# Mutating an antibody Fv against thioredoxin

Target, thioredoxin from the Terrabacteria group: MLKAYEGQDFNEVIGQDRFVLVDFFATWCGPCKMLMPQLEALSEEQKDVPMVKVDIDNYRALAKETYGITSVPTLVLFKDGVEVGRQSGFAPKENVWKWIQSFK

Starting Fv, with heavy (HC) and light (LC) chains each numbered sequentially: VH: EVQLVESGGGLVQPGGSLRLSCAASGFNSDKYYTHWVRQAPGKGLEWVASINPYFDSASYADSVKGRFTISADTSKNTAYLQMNSLRAEDTAVYYCARNYDSDYGSPTAGLTIAYWGQGTLVTVSS VL: DIQMTQSPSSLSASVGDRVTITCRASQSTYNPLAWYQQKPGKAPKLLIYSDSTLQSGVPSRFSGSRSGTDFTLTISSLQPEDFATYYCQQWDDSTNVATFGQGTKVEIK

All structures and binding outcomes here are predicted rather than measured.

## Design 1: HC Y32N/Y54W

Problem: HC Y32 grazes target W28. HC Y54 packs against target W28, I56 and R60 and hydrogen-bonds to D57 and R60. Is Y32N/Y54W a gain or a loss for binding?

Solution: A predicted loss. The variant cannot be placed reliably, so contacts offer no explanation.

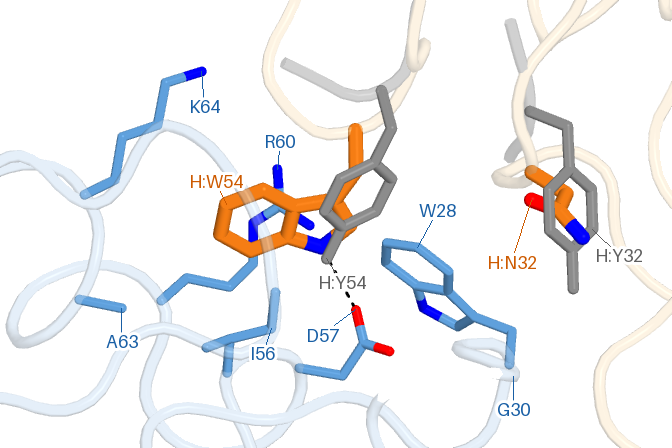
HC Y32N/Y54W near target W28, D57 and R60, with old side chains gray, new ones orange and target residues blue. The close-ups each come from a single predicted structure, whose polar contacts are dashed; only those that persist from model to model count as bonds in the text.

## Design 2: HC Y32R/Y54K

Problem: The same tyrosines, both beside target W28, become positively charged. Does Y32R/Y54K compromise recognition?

Solution: Yes, predicted recognition suffers badly. No dependable pose emerges, but flexible, charged chains may replace ring packing poorly.

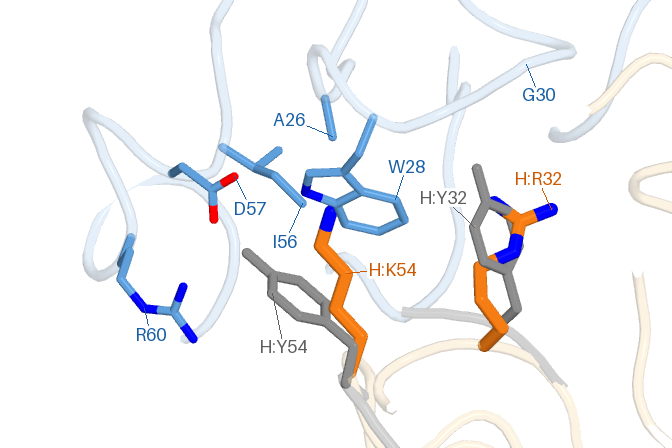
HC Y32R/Y54K laid onto the baseline pose, near target W28, I56 and R60.

## Design 3: HC Y32L/Y54F

Problem: HC Y32 loses its ring beside target W28, and HC Y54, which bonds to target D57 and R60, loses its hydroxyl. Does this reduce binding?

Solution: Yes, predicted binding falls sharply. The pose is uncertain; the hydroxyl may matter, though neither mutation is tested alone.

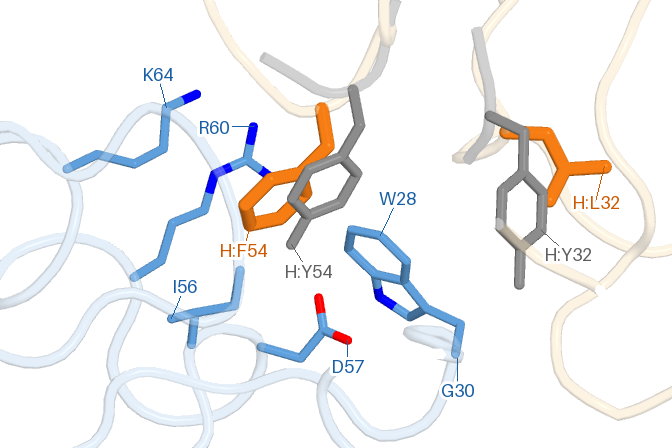
HC Y32L/Y54F near target W28, D57 and R60.

## Design 4: HC Y32H / LC P32F

Problem: HC Y32 brushes target W28, while LC P32 has no stable contact. Is this pair of mutations predicted to strengthen or weaken binding?

Solution: Predicted to strengthen it, making this the baseline. HC H32 has no lasting contact, but LC F32 packs against target M34. LC D93 also gains packing on target G89 and a hydrogen bond to the F90 backbone. Aromatic rings suit methionine's polarizable side chain, which plausibly contributes.

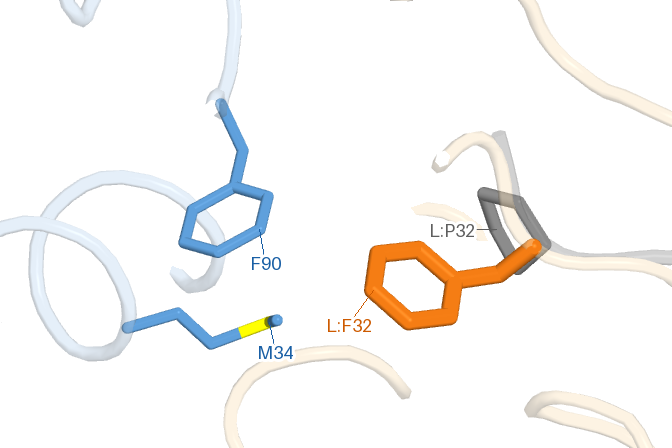
LC P32F beside target M34 and F90.

## Design 5: HC Y54S/F55Y

Problem: HC Y54 contacts target W28, I56, D57 and R60. HC F55 nestles against target W28, I56 and I69 through V72. Verdict on Y54S/F55Y?

Solution: Strongly detrimental in the prediction, with no trustworthy pose. Serine probably sacrifices packing, and tyrosine's hydroxyl may fit poorly among nonpolar neighbors.

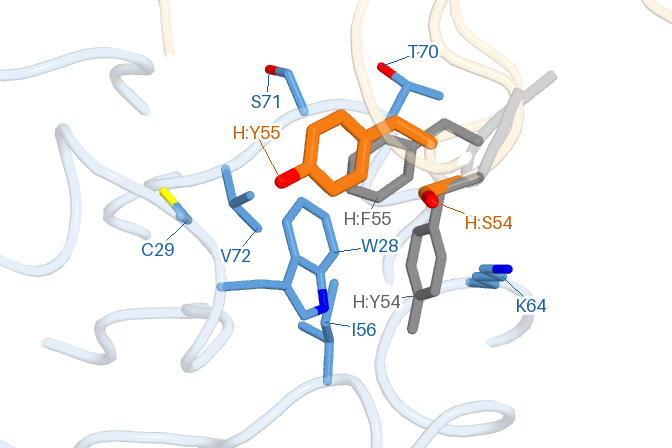
HC Y54S/F55Y laid onto the baseline pose, near target W28, I56 and V72.

## Design 6: HC N99F/L111G / LC D93S/N96G

Problem: HC N99 lacks a regular partner, and HC L111 rests on target P31. LC D93 engages target G89 and F90, and LC N96 skims target S71. Are these mutations a gain or a loss?

Solution: A large predicted loss. The placement is unresolved, but trimming HC L111 and LC D93 could remove useful packing and hydrogen bonding.

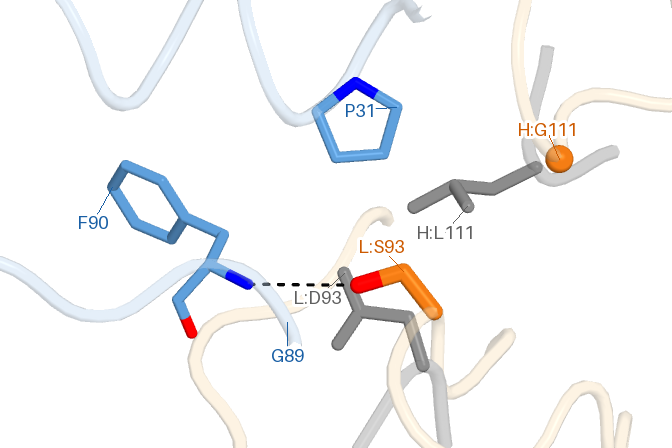
HC L111G / LC D93S near target P31, G89 and F90.

## Design 7: HC N52L/D103E

Problem: HC N52 makes no consistent contact, while HC D103 forms a salt bridge with target K33. Does N52L/D103E compromise recognition?

Solution: No, predicted recognition improves, and both mutations join the baseline. Neither new residue holds a contact, the salt bridge disappears, and HC F55 leaves target W28. The contacts do not explain this gain.

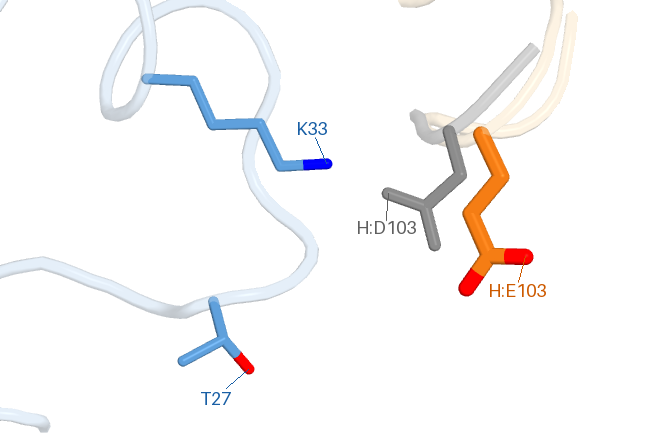
HC D103E near target T27 and K33.

## Design 8: HC P107E/L111R

Problem: HC P107 lies against target G30 and M34, and HC L111 against target P31. Does P107E/L111R reduce binding?

Solution: Yes, it reduces modelled binding. Neither replacement keeps those contacts, and LC D93 loses its bond to target F90, although HC Y54 gains packing on target R60. Charged groups seem ill suited to the nonpolar surface around target P31.

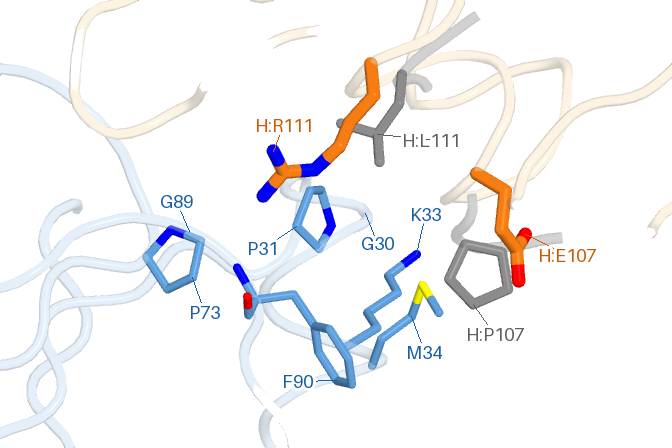
HC P107E/L111R near target G30, P31 and M34.

## Design 9: HC Y54W / LC D93E

Problem: HC Y54 now packs against target W28 and I56 and bonds to D57. LC D93 touches target G89 and bonds to the F90 backbone. Are the larger residues predicted to strengthen or weaken binding?

Solution: Predicted to weaken it. Both retain their partners, while HC W54 also reaches target R60 and K64, and LC E93 reaches target P31. The contacts leave the loss unexplained: touching more need not help.

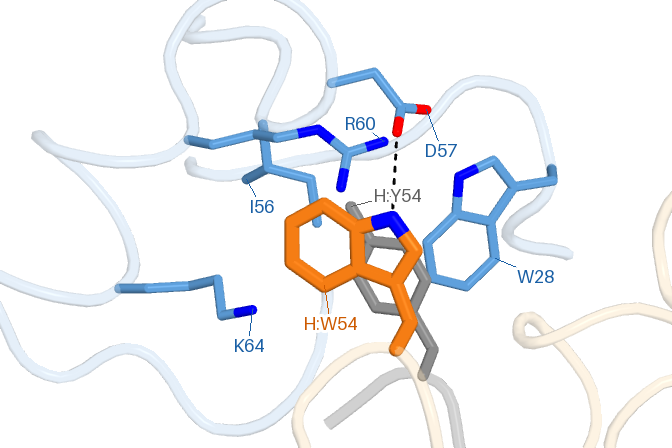
HC Y54W among target W28, I56, D57, R60 and K64.

## Design 10: HC N28T/T34I/P107Q/L111V

Problem: HC N28 and T34 have no persistent contacts. HC P107 meets target G30 and M34, and HC L111 meets target P31. Verdict on these four mutations?

Solution: Predicted to be beneficial, so all enter the baseline. HC T28 and I34 remain unengaged, HC Q107 only grazes target W28, and HC V111 keeps target P31, now joined by LC F32. Valine may leave room for that ring while staying hydrophobic, but its contribution is not isolated.

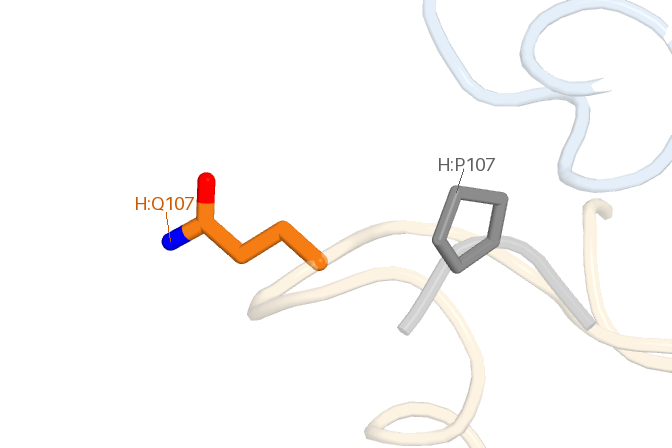
HC P107Q, with the old binder laid onto the new pose and no target residue close enough to draw.

## Design 11: HC Y104L/T108E

Problem: HC Y104 covers target G30 and M34, while HC T108 packs against and hydrogen-bonds to target K33. Is Y104L/T108E a gain or a loss?

Solution: Seemingly neither; the prediction is a wash, and the baseline stays. HC L104 disengages, and HC E108 meets target M34 instead of pairing with K33. New packing by HC L52 on target W28 and HC Y54 on target D57 may compensate.

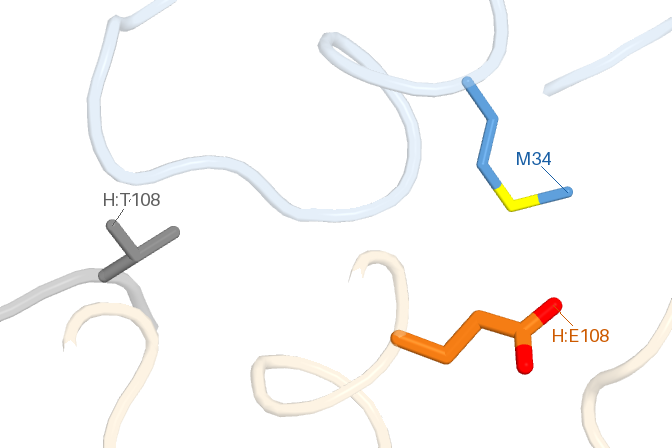
HC T108E near target M34, with the old binder laid onto the new pose.

## Design 12: HC F55V / LC F32W

Problem: HC F55 sits against target I56 and I69 through V72, and LC F32 against target P31 and M34. Does shrinking one and enlarging the other compromise recognition?

Solution: Yes, predicted recognition is severely compromised, and no convincing pose appears. Valine may underfill one site, or tryptophan may crowd the other.

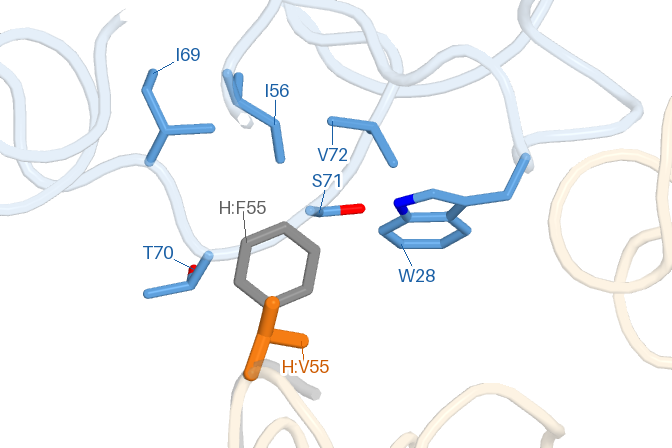
HC F55V laid onto the baseline pose, near target I56, I69 and V72.

## Design 13: LC D93F/S94Y

Problem: LC D93 contacts target P31 and G89 and bonds to the F90 backbone. LC S94 lightly touches target S88 and G89. Does D93F/S94Y reduce binding?

Solution: Yes, computed binding drops greatly. The geometry is uncertain, but phenylalanine's side chain cannot replace aspartate's hydrogen bond, a likely cost.

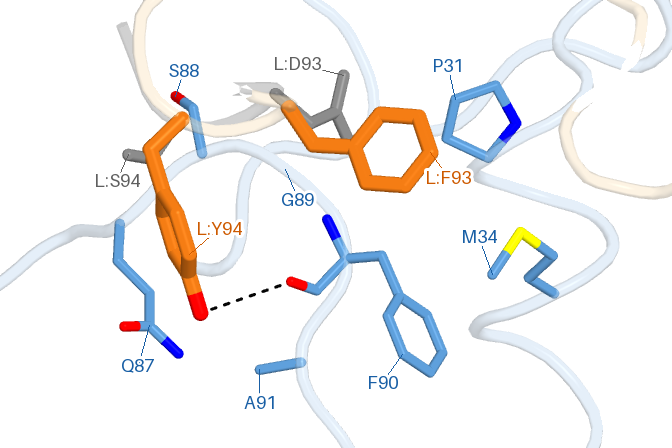
LC D93F/S94Y near target P31, S88, G89 and F90.

## Design 14: HC T108D / LC D93F

Problem: HC T108 hydrogen-bonds to target K33, and LC D93 to the backbone of target F90. Is this variant predicted to strengthen or weaken binding?

Solution: Predicted to weaken it greatly. HC D108 merely brushes target G30. LC F93 packs against target P31, G89 and F90 without the hydrogen bond. LC F32 leaves target P31, while HC L52 gains target W28. The added packing apparently cannot offset the lost interactions.

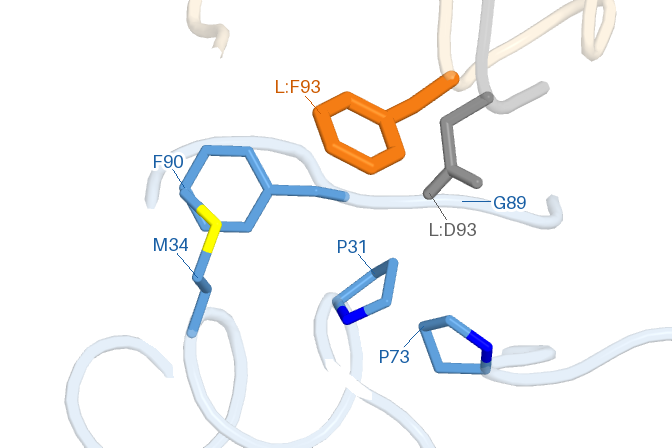
LC D93F near target P31, G89 and F90.

## Design 15: HC F55Y/Y104L / LC Y30I/D93G

Problem: HC F55 contacts target I56 and I69 through V72, and HC Y104 contacts target G30 and M34. LC Y30 lies on target F90 and P92, and LC D93 bonds to target F90. Verdict on this combination?

Solution: Predicted to be highly detrimental. Several contact patches change together and no reliable pose results, so no single mutation can be blamed.

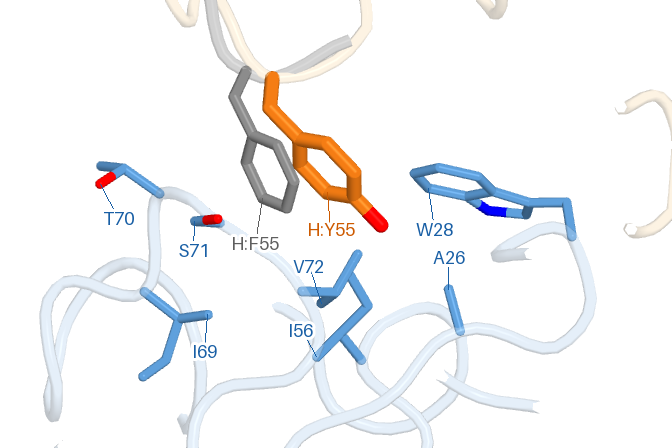
HC F55Y laid onto the baseline pose, near target I56, I69 and V72.

## Design 16: HC K31V / LC F32L

Problem: HC K31 leans on target W28, and LC F32 on target P31 and M34. Are these mutations a gain or a loss?

Solution: A large predicted loss. HC V31 still meets target W28, and HC L52 and Y54 add packing on target W28 and D57, respectively. LC L32, however, loses both partners, suggesting that the ring's reach matters.

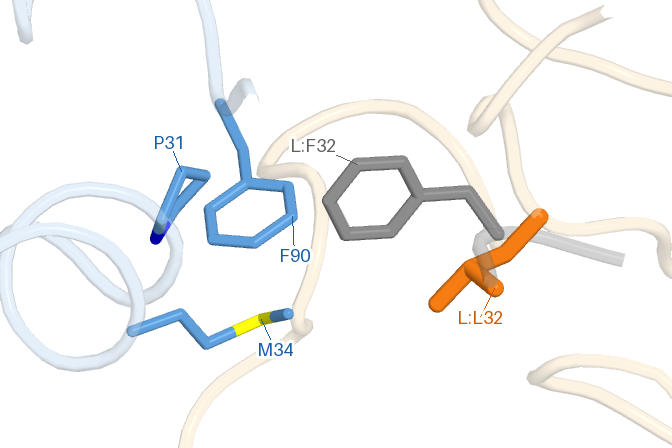
LC F32L near target P31, M34 and F90.

## Design 17: HC Y54F/F55Y

Problem: HC Y54 bonds to target D57, while HC F55 packs around target I56 and V72. Does moving the hydroxyl from one ring to the next compromise recognition?

Solution: Yes, modelled recognition deteriorates sharply, leaving the pose unsettled. The swap may both remove a hydrogen bond and bury an unpartnered polar group.

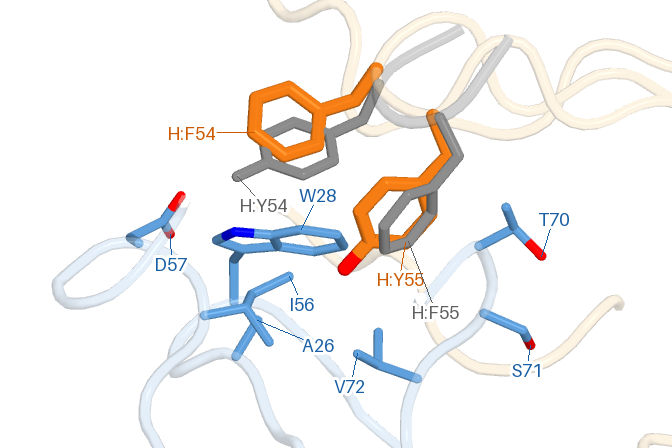
HC Y54F/F55Y laid onto the baseline pose, near target I56, D57 and V72.

## Design 18: HC Y104F/T108I/V111L / LC N96D

Problem: HC Y104 touches target G30 and M34, HC T108 bonds to target K33, HC V111 rests on target P31, and LC N96 grazes target S71. Do these mutations reduce binding?

Solution: Yes, predicted binding falls steeply. HC F104 and I108 disengage. HC L111 keeps target P31 but LC F32 loses it, consistent with valine leaving more room. New packing by HC L52, Y54 and Q107 on target W28, D57 and K33, respectively, seems insufficient.

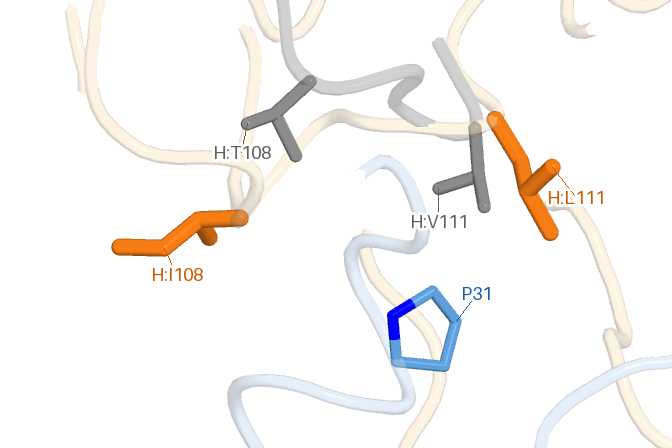
HC T108I/V111L near target P31, with the old binder laid onto the new pose.

## What this target wants

The best overall is design 10: VH: EVQLVESGGGLVQPGGSLRLSCAASGFTSDKHYIHWVRQAPGKGLEWVASILPYFDSASYADSVKGRFTISADTSKNTAYLQMNSLRAEDTAVYYCARNYDSEYGSQTAGVTIAYWGQGTLVTVSS VL: DIQMTQSPSSLSASVGDRVTITCRASQSTYNFLAWYQQKPGKAPKLLIYSDSTLQSGVPSRFSGSRSGTDFTLTISSLQPEDFATYYCQQWDDSTNVATFGQGTKVEIK

It carries HC N28T/Y32H/T34I/N52L/D103E/P107Q/L111V and LC P32F. Its predicted binding is far better than the starting Fv's, with moderate confidence in the interface.

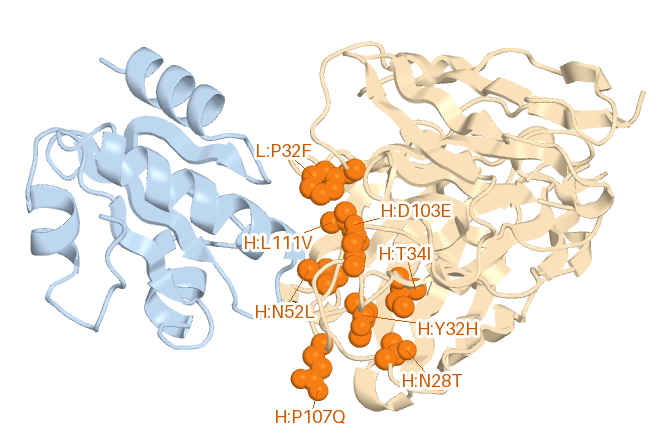
The final complex, with the target pale blue, the binder pale orange and mutated side chains as orange spheres.

The predictions favor aromatic rings matched to their sites. HC Y54 combines packing on target W28 and I56 with a hydrogen bond to D57, while HC F55 offers a nonpolar ring to target I56 and I69 through V72. LC F32 covers target P31 and M34, alongside compact, hydrophobic HC V111 on target P31. HC K31, HC Y104 and LC Y30 extend the packing.

Polar contacts complete the modelled interface: LC D93 bonds to the target F90 backbone, HC T108 to target K33, and the HC A109 backbone to that of target W28 and G30. HC Y104 and T108 tolerate one paired replacement, so they appear less constrained.

Because mutations always come in groups, individual preferences remain inferences. The predictions disfavor replacing HC Y54, HC F55, LC F32 or LC D93, and placing charges at HC 107 and 111 together.